Designing a minibinder against the ribonuclease P protein component from Bacteroidota

Target sequence: MCVKVKNYLYQSNYSTKVPAKFNKQERLCSKKQIDLLFQKGSSTIAFPLKLIYMETELAYVKPCQAMFVVPKRSFKKAHDRNKLKRRMREAYRLNKNALYEALNLKNKKIILSFLFVGKKAEEYKEIETAIILQLKKIEVALKPVK

Starting binder sequence: MSLRELFRRFIRLLRRSGLLDLLTDSEMRRIADNFEDMYFIFEDAFDDEDDDDDDDDDEEEFEEAFLEFMFNMIERFLAAKQ

Co-folded model of the target and the binder:
Amino acid sequence: MCVKVKNYLYQSNYSTKVPAKFNKQERLCSKKQIDLLFQKGSSTIAFPLKLIYMETELAYVKPCQAMFVVPKRSFKKAHDRNKLKRRMREAYRLNKNALYEALNLKNKKIILSFLFVGKKAEEYKEIETAIILQLKKIEVALKPVK
Amino acid sequence: MSLRELFRRFIRLLRRSGLLDLLTDSEMRRIADNFEDMYFIFEDAFDDEDDDDDDDDDEEEFEEAFLEFMFNMIERFLAAKQ
């Protein structure tokens, strides 16, 4: 599939907006990262989300790179999937700072993949609660005292 | 096809190639436990940014691409064990 036409139209409206192209380039790098997640990743569940994560070397300055996955088999309409992804992203953006600080203090970088494992669209509050719980679990896992 | 049937096809590919015999029971369990998660992550990474709902993408072609990705990953895993 060629994304040239979509990228052209999108970039013409948002010059210097890299995040959309970054997501496309992340997909290409994601083959390597998906491979590593299979070999070395850890997982934790806070319904309706499953988180798969691992420490890695990121080429980017920030300590985290996150993916938000909603299976096509669970939600046939793209509109519904994109709505759920936006809710997950927003909850993550609002609650990530403590994790970022912990990672920066230890000079560590991590990949996060949040999978929606519920069968129906959950309310934002349920999604946010799950995100908060999972981010705290990572913080604890990254700070073993002694 | 269902993810269970897709997994069975993956196992058949590993058997035909001789790679299945090179995997331990523990390694096979890990593959089986993570197969569905890998499918969803792969689908997200290669689900082109279609703006239309229910597009008529060739599901069989996508599933073959996924199986090829998984097969290559197993080859790399086994090569690294050597």

All structures and binding outcomes described here come from computation, and none has been measured.

1. What happens with R30->H in the binder's second helix, where the arginine hydrogen bonds to the backbone of target F38?

Prediction: The replacement is expected to make no real difference, so the starting design remains the current lead. H30 keeps the hydrogen bond and also rests against target F38. The binder shifts, bringing its D47 against target K72 and its D52 against target A78, but these extra contacts bring no clear benefit.

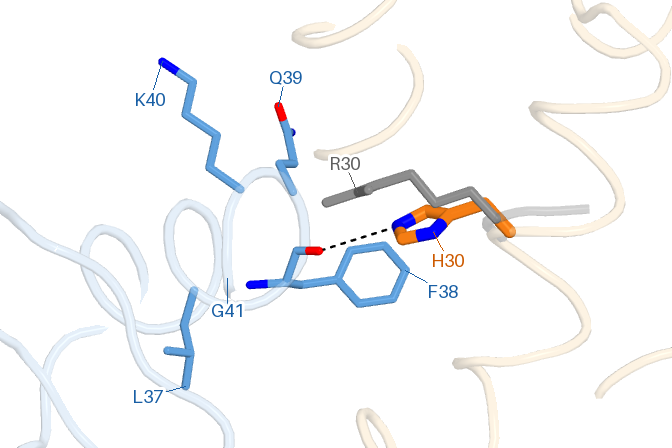
R30->H near target F38 and Q39, with the old side chain in gray, the new one in orange and target residues in blue. Each close-up shows one of several predicted models, with close polar atoms joined by dashes; the text counts only contacts that most of the models share.

2. What about E49->Q in the binder's acidic loop together with M70->F in its third helix, where neither old residue is in consistent contact with the target?

Prediction: This step is computed to be highly favorable, and the variant becomes the current lead. Q49 hydrogen bonds to target K85 and, through its backbone, to target R81, while F70 lies against target F38. The binder repositions, forming backbone hydrogen bonds from its D48 and D51 to target K72 and R81, respectively. A better anchored loop and added aromatic packing could both contribute, and the step does not separate them.

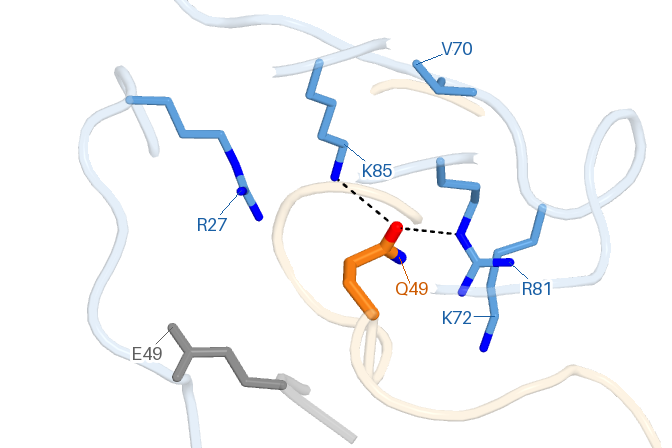
E49->Q near target K72, R81 and K85, with the old binder superimposed on the new pose.

3. How does the binder respond to F42->L, at a second-helix phenylalanine that only grazes target I34?

Prediction: The variant is much less likely to bind, by the model, and is dropped. No reliable bound arrangement emerges. So slight a target contact does not explain the loss, and the ring may instead support the binder's own fold.

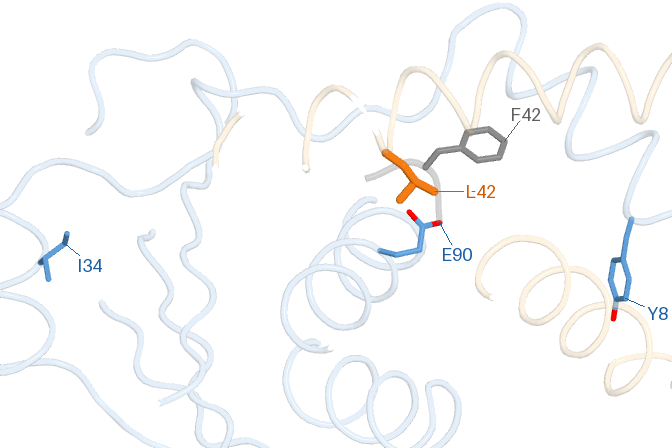
F42->L, shown with target Y8, I34 and E90.

4. What follows from F40->S and F77->R, when binder F40 sits against target P71 and L115, and binder F77 just brushes target Q39?

Prediction: The pair is expected to hurt badly, so the current lead stands. The binder can no longer be placed with confidence. A small, polar serine would plausibly leave the hydrophobic patch at target P71 and L115 uncovered, though this step alone cannot assign the loss to either replacement.

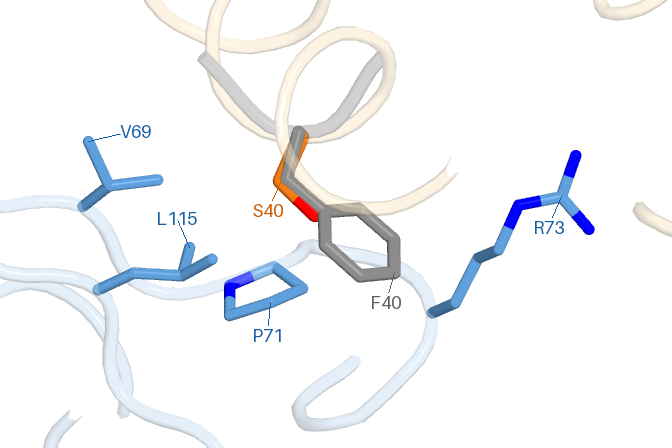
F40->S near target P71 and L115, with the variant superimposed on the earlier design's pose.

5. What if F42->H is paired with D52->E? Binder F42 lightly touches target I34, while D52 in the loop lies against target K77 and hydrogen bonds to the backbone of target A78.

Prediction: The combination is computed to be strongly unfavorable and is discarded. Its position on the target is too uncertain to read contacts from. Both variants lacking F42 fare poorly, which fits a structural role for that phenylalanine, although the longer glutamate could also disturb the loop.

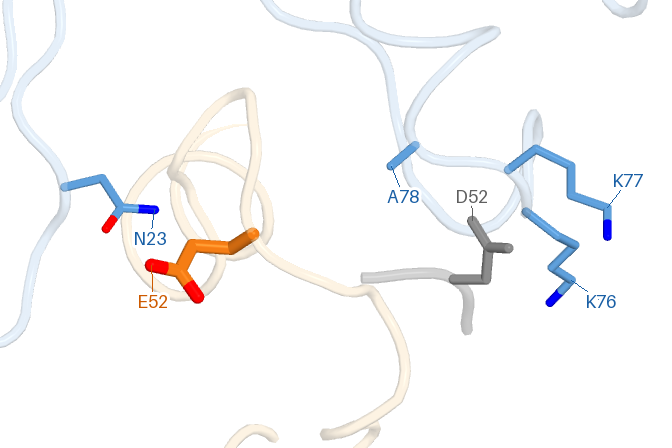
D52->E near target K76, K77 and A78, with the variant overlaid on the earlier design's pose.

6. How do R30->H and F77->R behave together? In the current lead, R30 hydrogen bonds to the backbone of target F38 and Q39, and F77 hardly reaches target Q39.

Prediction: They are expected to help, and both are carried forward. H30 packs against target F38 and bonds to its backbone. R77 forms a salt bridge with target D35 and both packs against and hydrogen bonds to target Q39, while binder D53 lets go of target K76. Arginine probably suits this polar edge better than phenylalanine does. R30->H alone was neutral in step 1, but on a different design, so the credit remains uncertain. The tolerance of R77 here also points to F40->S as the likelier problem in step 4.

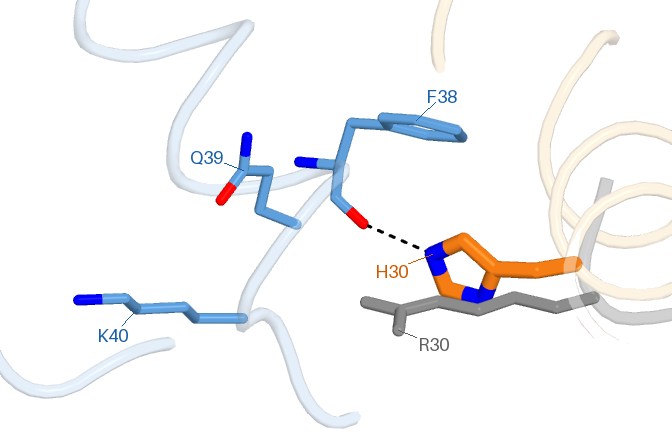
R30->H beside target F38, Q39 and K40.

7. What is the effect of N34->Q with A45->L in the second helix, where N34 rests on target F38 and the backbone of A45 hydrogen bonds to target R27?

Prediction: By the model, this variant is far less likely to bind, and it is set aside. Q34 adds a hydrogen bond to the backbone of target F38, and L45 meets target I34. However, the binder shifts, and its D48 and Q49 lose their backbone bonds to target K72 and R81. The larger side chains may gain local contacts at the cost of the loop's fit.

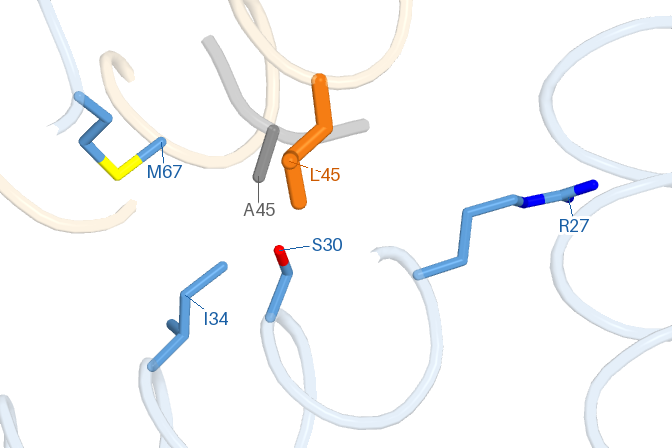
A45->L among target R27, S30, I34 and M67.

8. What comes of D51->A and E64->Q, given that binder D51 bonds to target R81 through its backbone and binder E64 has no lasting target contact?

Prediction: The step is computed to be about neutral, and the current lead is unchanged. A51 keeps the backbone bond, which needs no aspartate side chain, and Q64 still has no regular partner on the target. Binder D53 regains its contacts with target K76 without an evident payoff.

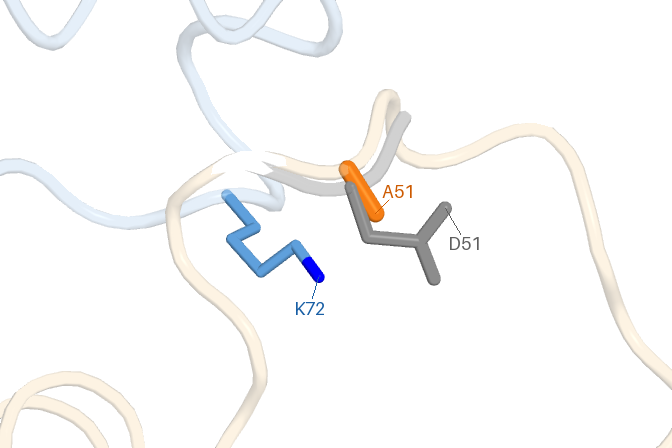
D51->A, shown with target K72.

9. And if D51->A comes with I41->L? Binder I41 packs against target I34 and M67, and D51 makes its backbone bond to target R81.

Prediction: This design is more likely to bind, by the model, and takes over as the current lead. L41 contacts target I34 but not M67, and A51 preserves the backbone bond. In a shifted pose, binder D53 lies against target K76 and pairs with it backbone to backbone. Leucine's different branching may seat the helix better, an idea consistent with the neutral step 8, though I41->L is not tested alone.

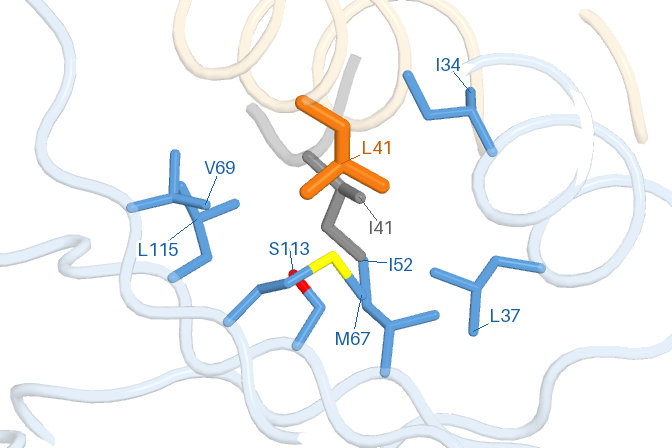
I41->L among target I34, I52, M67 and L115.

10. What does M38->L do in the binder's second helix, where the methionine lies against target F38?

Prediction: It is expected to hurt, so methionine stays. L38 touches target I34 as well as F38, so the contacts do not account for the decline. A flexible, unbranched side chain may simply fit this space better.

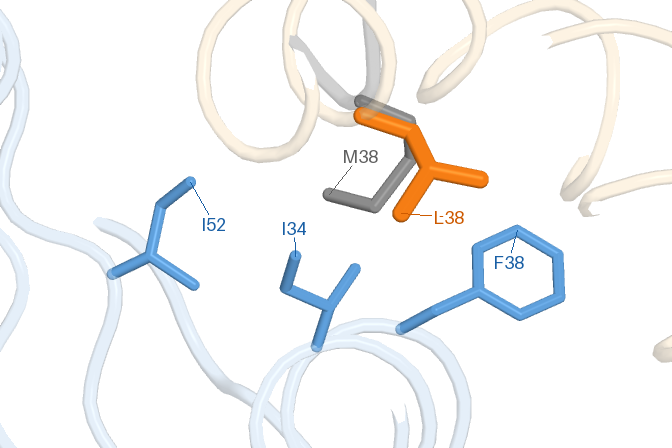
Binder M38->L near target I34, F38 and I52.

11. How does I74->V fare, at a third-helix position that also packs against target F38?

Prediction: The replacement is computed to be favorable and joins the current lead. V74 still meets target F38. Binder R77 now reaches that ring too and bonds to the backbone of target Q39, while the backbone of binder M73 gains a hydrogen bond to the same glutamine. Trimming the side chain may let this end of the helix settle closer.

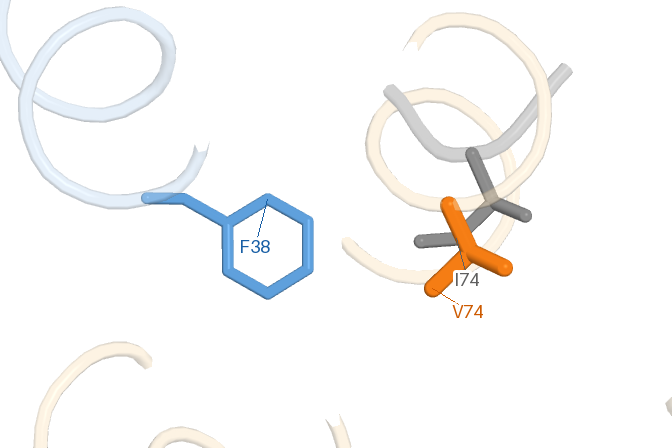
I74->V beside target F38.

12. What about M73->A, when this binder methionine spans target I34, D35 and F38 and its backbone bonds to target Q39?

Prediction: The variant is about as likely to bind as the current lead, by the model, and is not adopted. A73 retains the contacts with target F38 and Q39. Binder L41 picks up target S113 and binder F69 picks up target D35, while the salt bridge from binder E63 to target R73 disappears. Neighboring residues may compensate for the missing bulk.

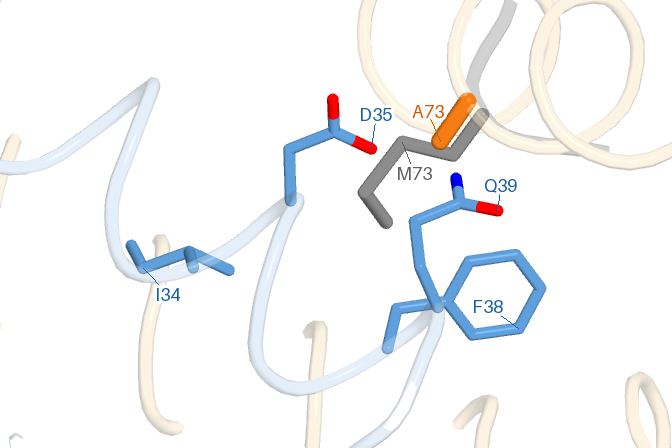
M73->A facing target I34, D35, F38 and Q39.

13. What happens when E68->D accompanies M73->A? Binder E68 has no persistent target partner, and M73 contacts target I34, D35, F38 and Q39.

Prediction: Little change is expected, and neither replacement is kept. D68 stays out of the interface, A73 behaves as before, and binder F69 again reaches target D35. The long side chain at position 73 appears dispensable.

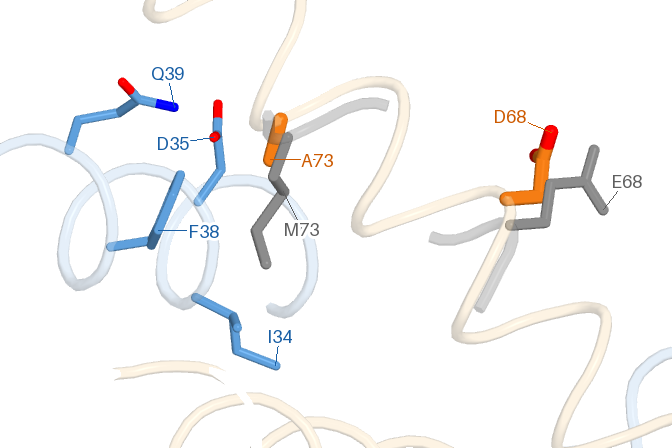
M73->A and E68->D, shown with target I34, D35, F38 and Q39.

14. How does M38->L play out now that the binder carries V74, with its M38 still resting on target F38?

Prediction: Here it is computed to be very unfavorable, and the current lead holds. L38 keeps the contact with target F38. Despite gains elsewhere, the loop loses the backbone bonds from binder D48 to target K72 and from binder Q49 and A51 to target R81. Together with step 10, this suggests that leucine fits the site poorly, with effects that can reach distant parts of the interface.

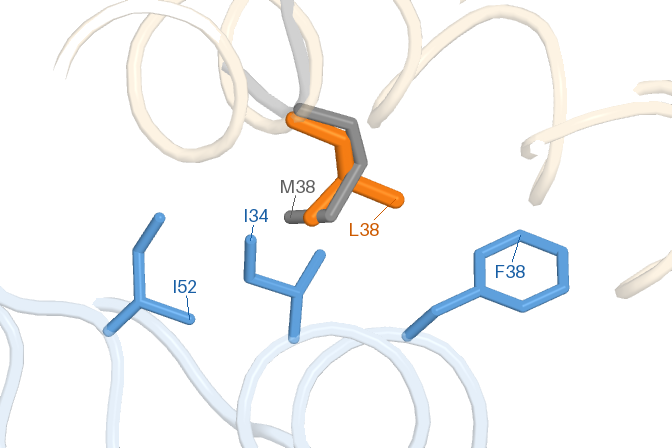
Binder M38->L, shown with target I34, F38 and I52.

15. What do M1->L and L3->R do at the binder's N-terminus, where the backbone of M1 bonds to target R73 and L3 leans on the same arginine?

Prediction: They are expected to hurt greatly and are not retained. The complex has no dependable predicted arrangement. R3 might repel target R73 or remove hydrophobic packing within the binder, but its effect cannot be separated from that of L1.

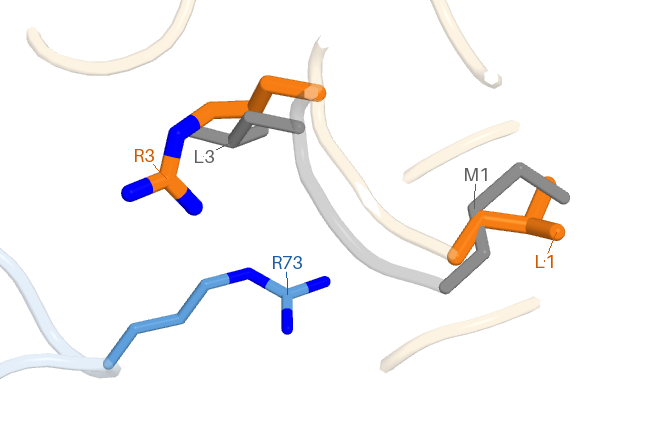
M1->L and L3->R near target R73.

16. What results from M73->Y, at the binder methionine that lies across target I34, D35 and F38 and bonds through its backbone to target Q39?

Prediction: Binding is far less likely, by the model, so M73 remains. No trustworthy placement is found for the variant. Since alanine is tolerated here, the likely trouble is a bulky, rigid ring crowding the interface.

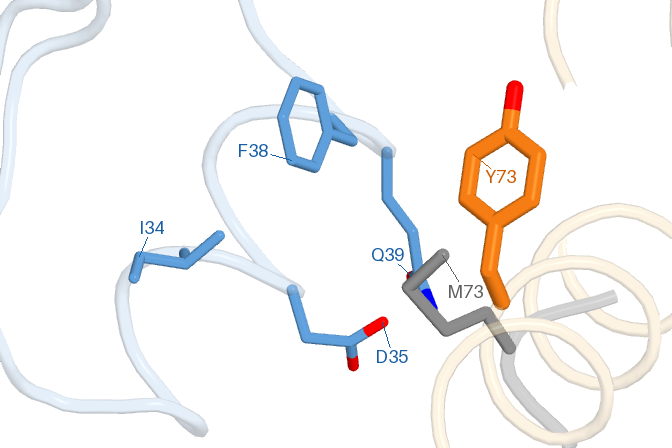
M73->Y facing target I34, D35, F38 and Q39.

17. What is the effect of V74->Y, where the binder's valine sits against target F38?

Prediction: The replacement is computed to be strongly unfavorable, and valine is kept. The binder's position becomes uncertain, leaving no new contacts to describe. With valine ahead of isoleucine and tyrosine far behind valine, space beside target F38 is probably tight.

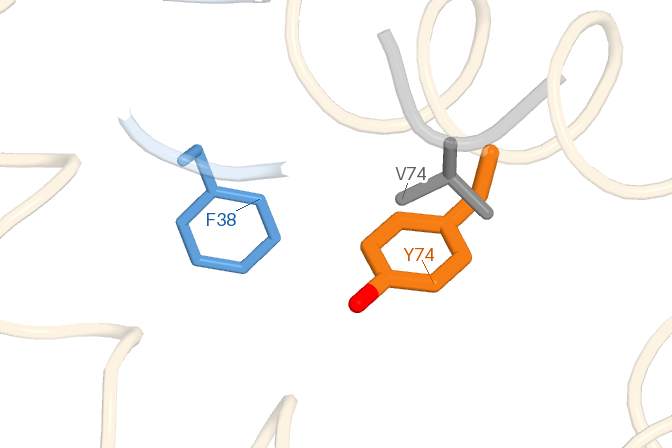
V74->Y beside target F38.

The best design overall is the one from step 11, carrying R30->H, I41->L, E49->Q, D51->A, M70->F, I74->V and F77->R. Its interface is confidently modelled, and it is predicted to be far more likely to bind than the starting design.

Final binder sequence: MSLRELFRRFIRLLRRSGLLDLLTDSEMRHIADNFEDMYFLFEDAFDDQDADDDDDDDEEEFEEAFLEFFFNMVERRLAAKQ

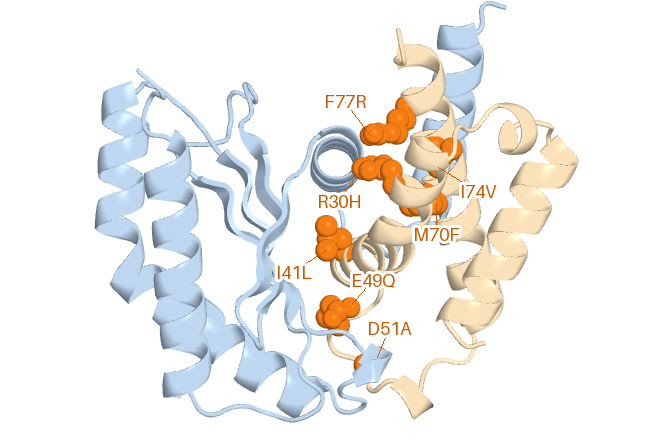
The final complex, with the target in pale blue, the binder in pale orange and side chains that differ from the start as orange spheres.

What does this target want from a binder?

The predictions favor close packing around target F38, supplied by binder H30, N34, M38, F70, M73, V74 and R77. The preferred combination has a flexible methionine at binder position 38, an aromatic ring at 70 and a small hydrophobic side chain at 74, while 73 accepts methionine or alanine. Binder L41 and F69 extend the hydrophobic surface over target I34, and binder F40 covers target P71 and L115.

Around this core, the favored design uses complementary charges and hydrogen bonds. Binder D37, D44 and E63 pair with target K50, K85 and R73, respectively, and binder R76 and R77 meet target D35 and Q39. The acidic loop holds target K72, K76 and R81 in good part through its backbone, with binder Q49 also bonding to target K85 and alanine sufficing at 51.

The predictions argue against tyrosine at binder positions 73 or 74, leucine at 38, and giving up F42 despite its slight target contact. On the less direct evidence of paired replacements, they also discourage serine at 40, enlarging 34 and 45 together, and combining M1->L with L3->R. Added contacts are not enough in themselves, and the variants that gain them while losing the loop's backbone bonds to target K72 and R81 are predicted to fare much worse.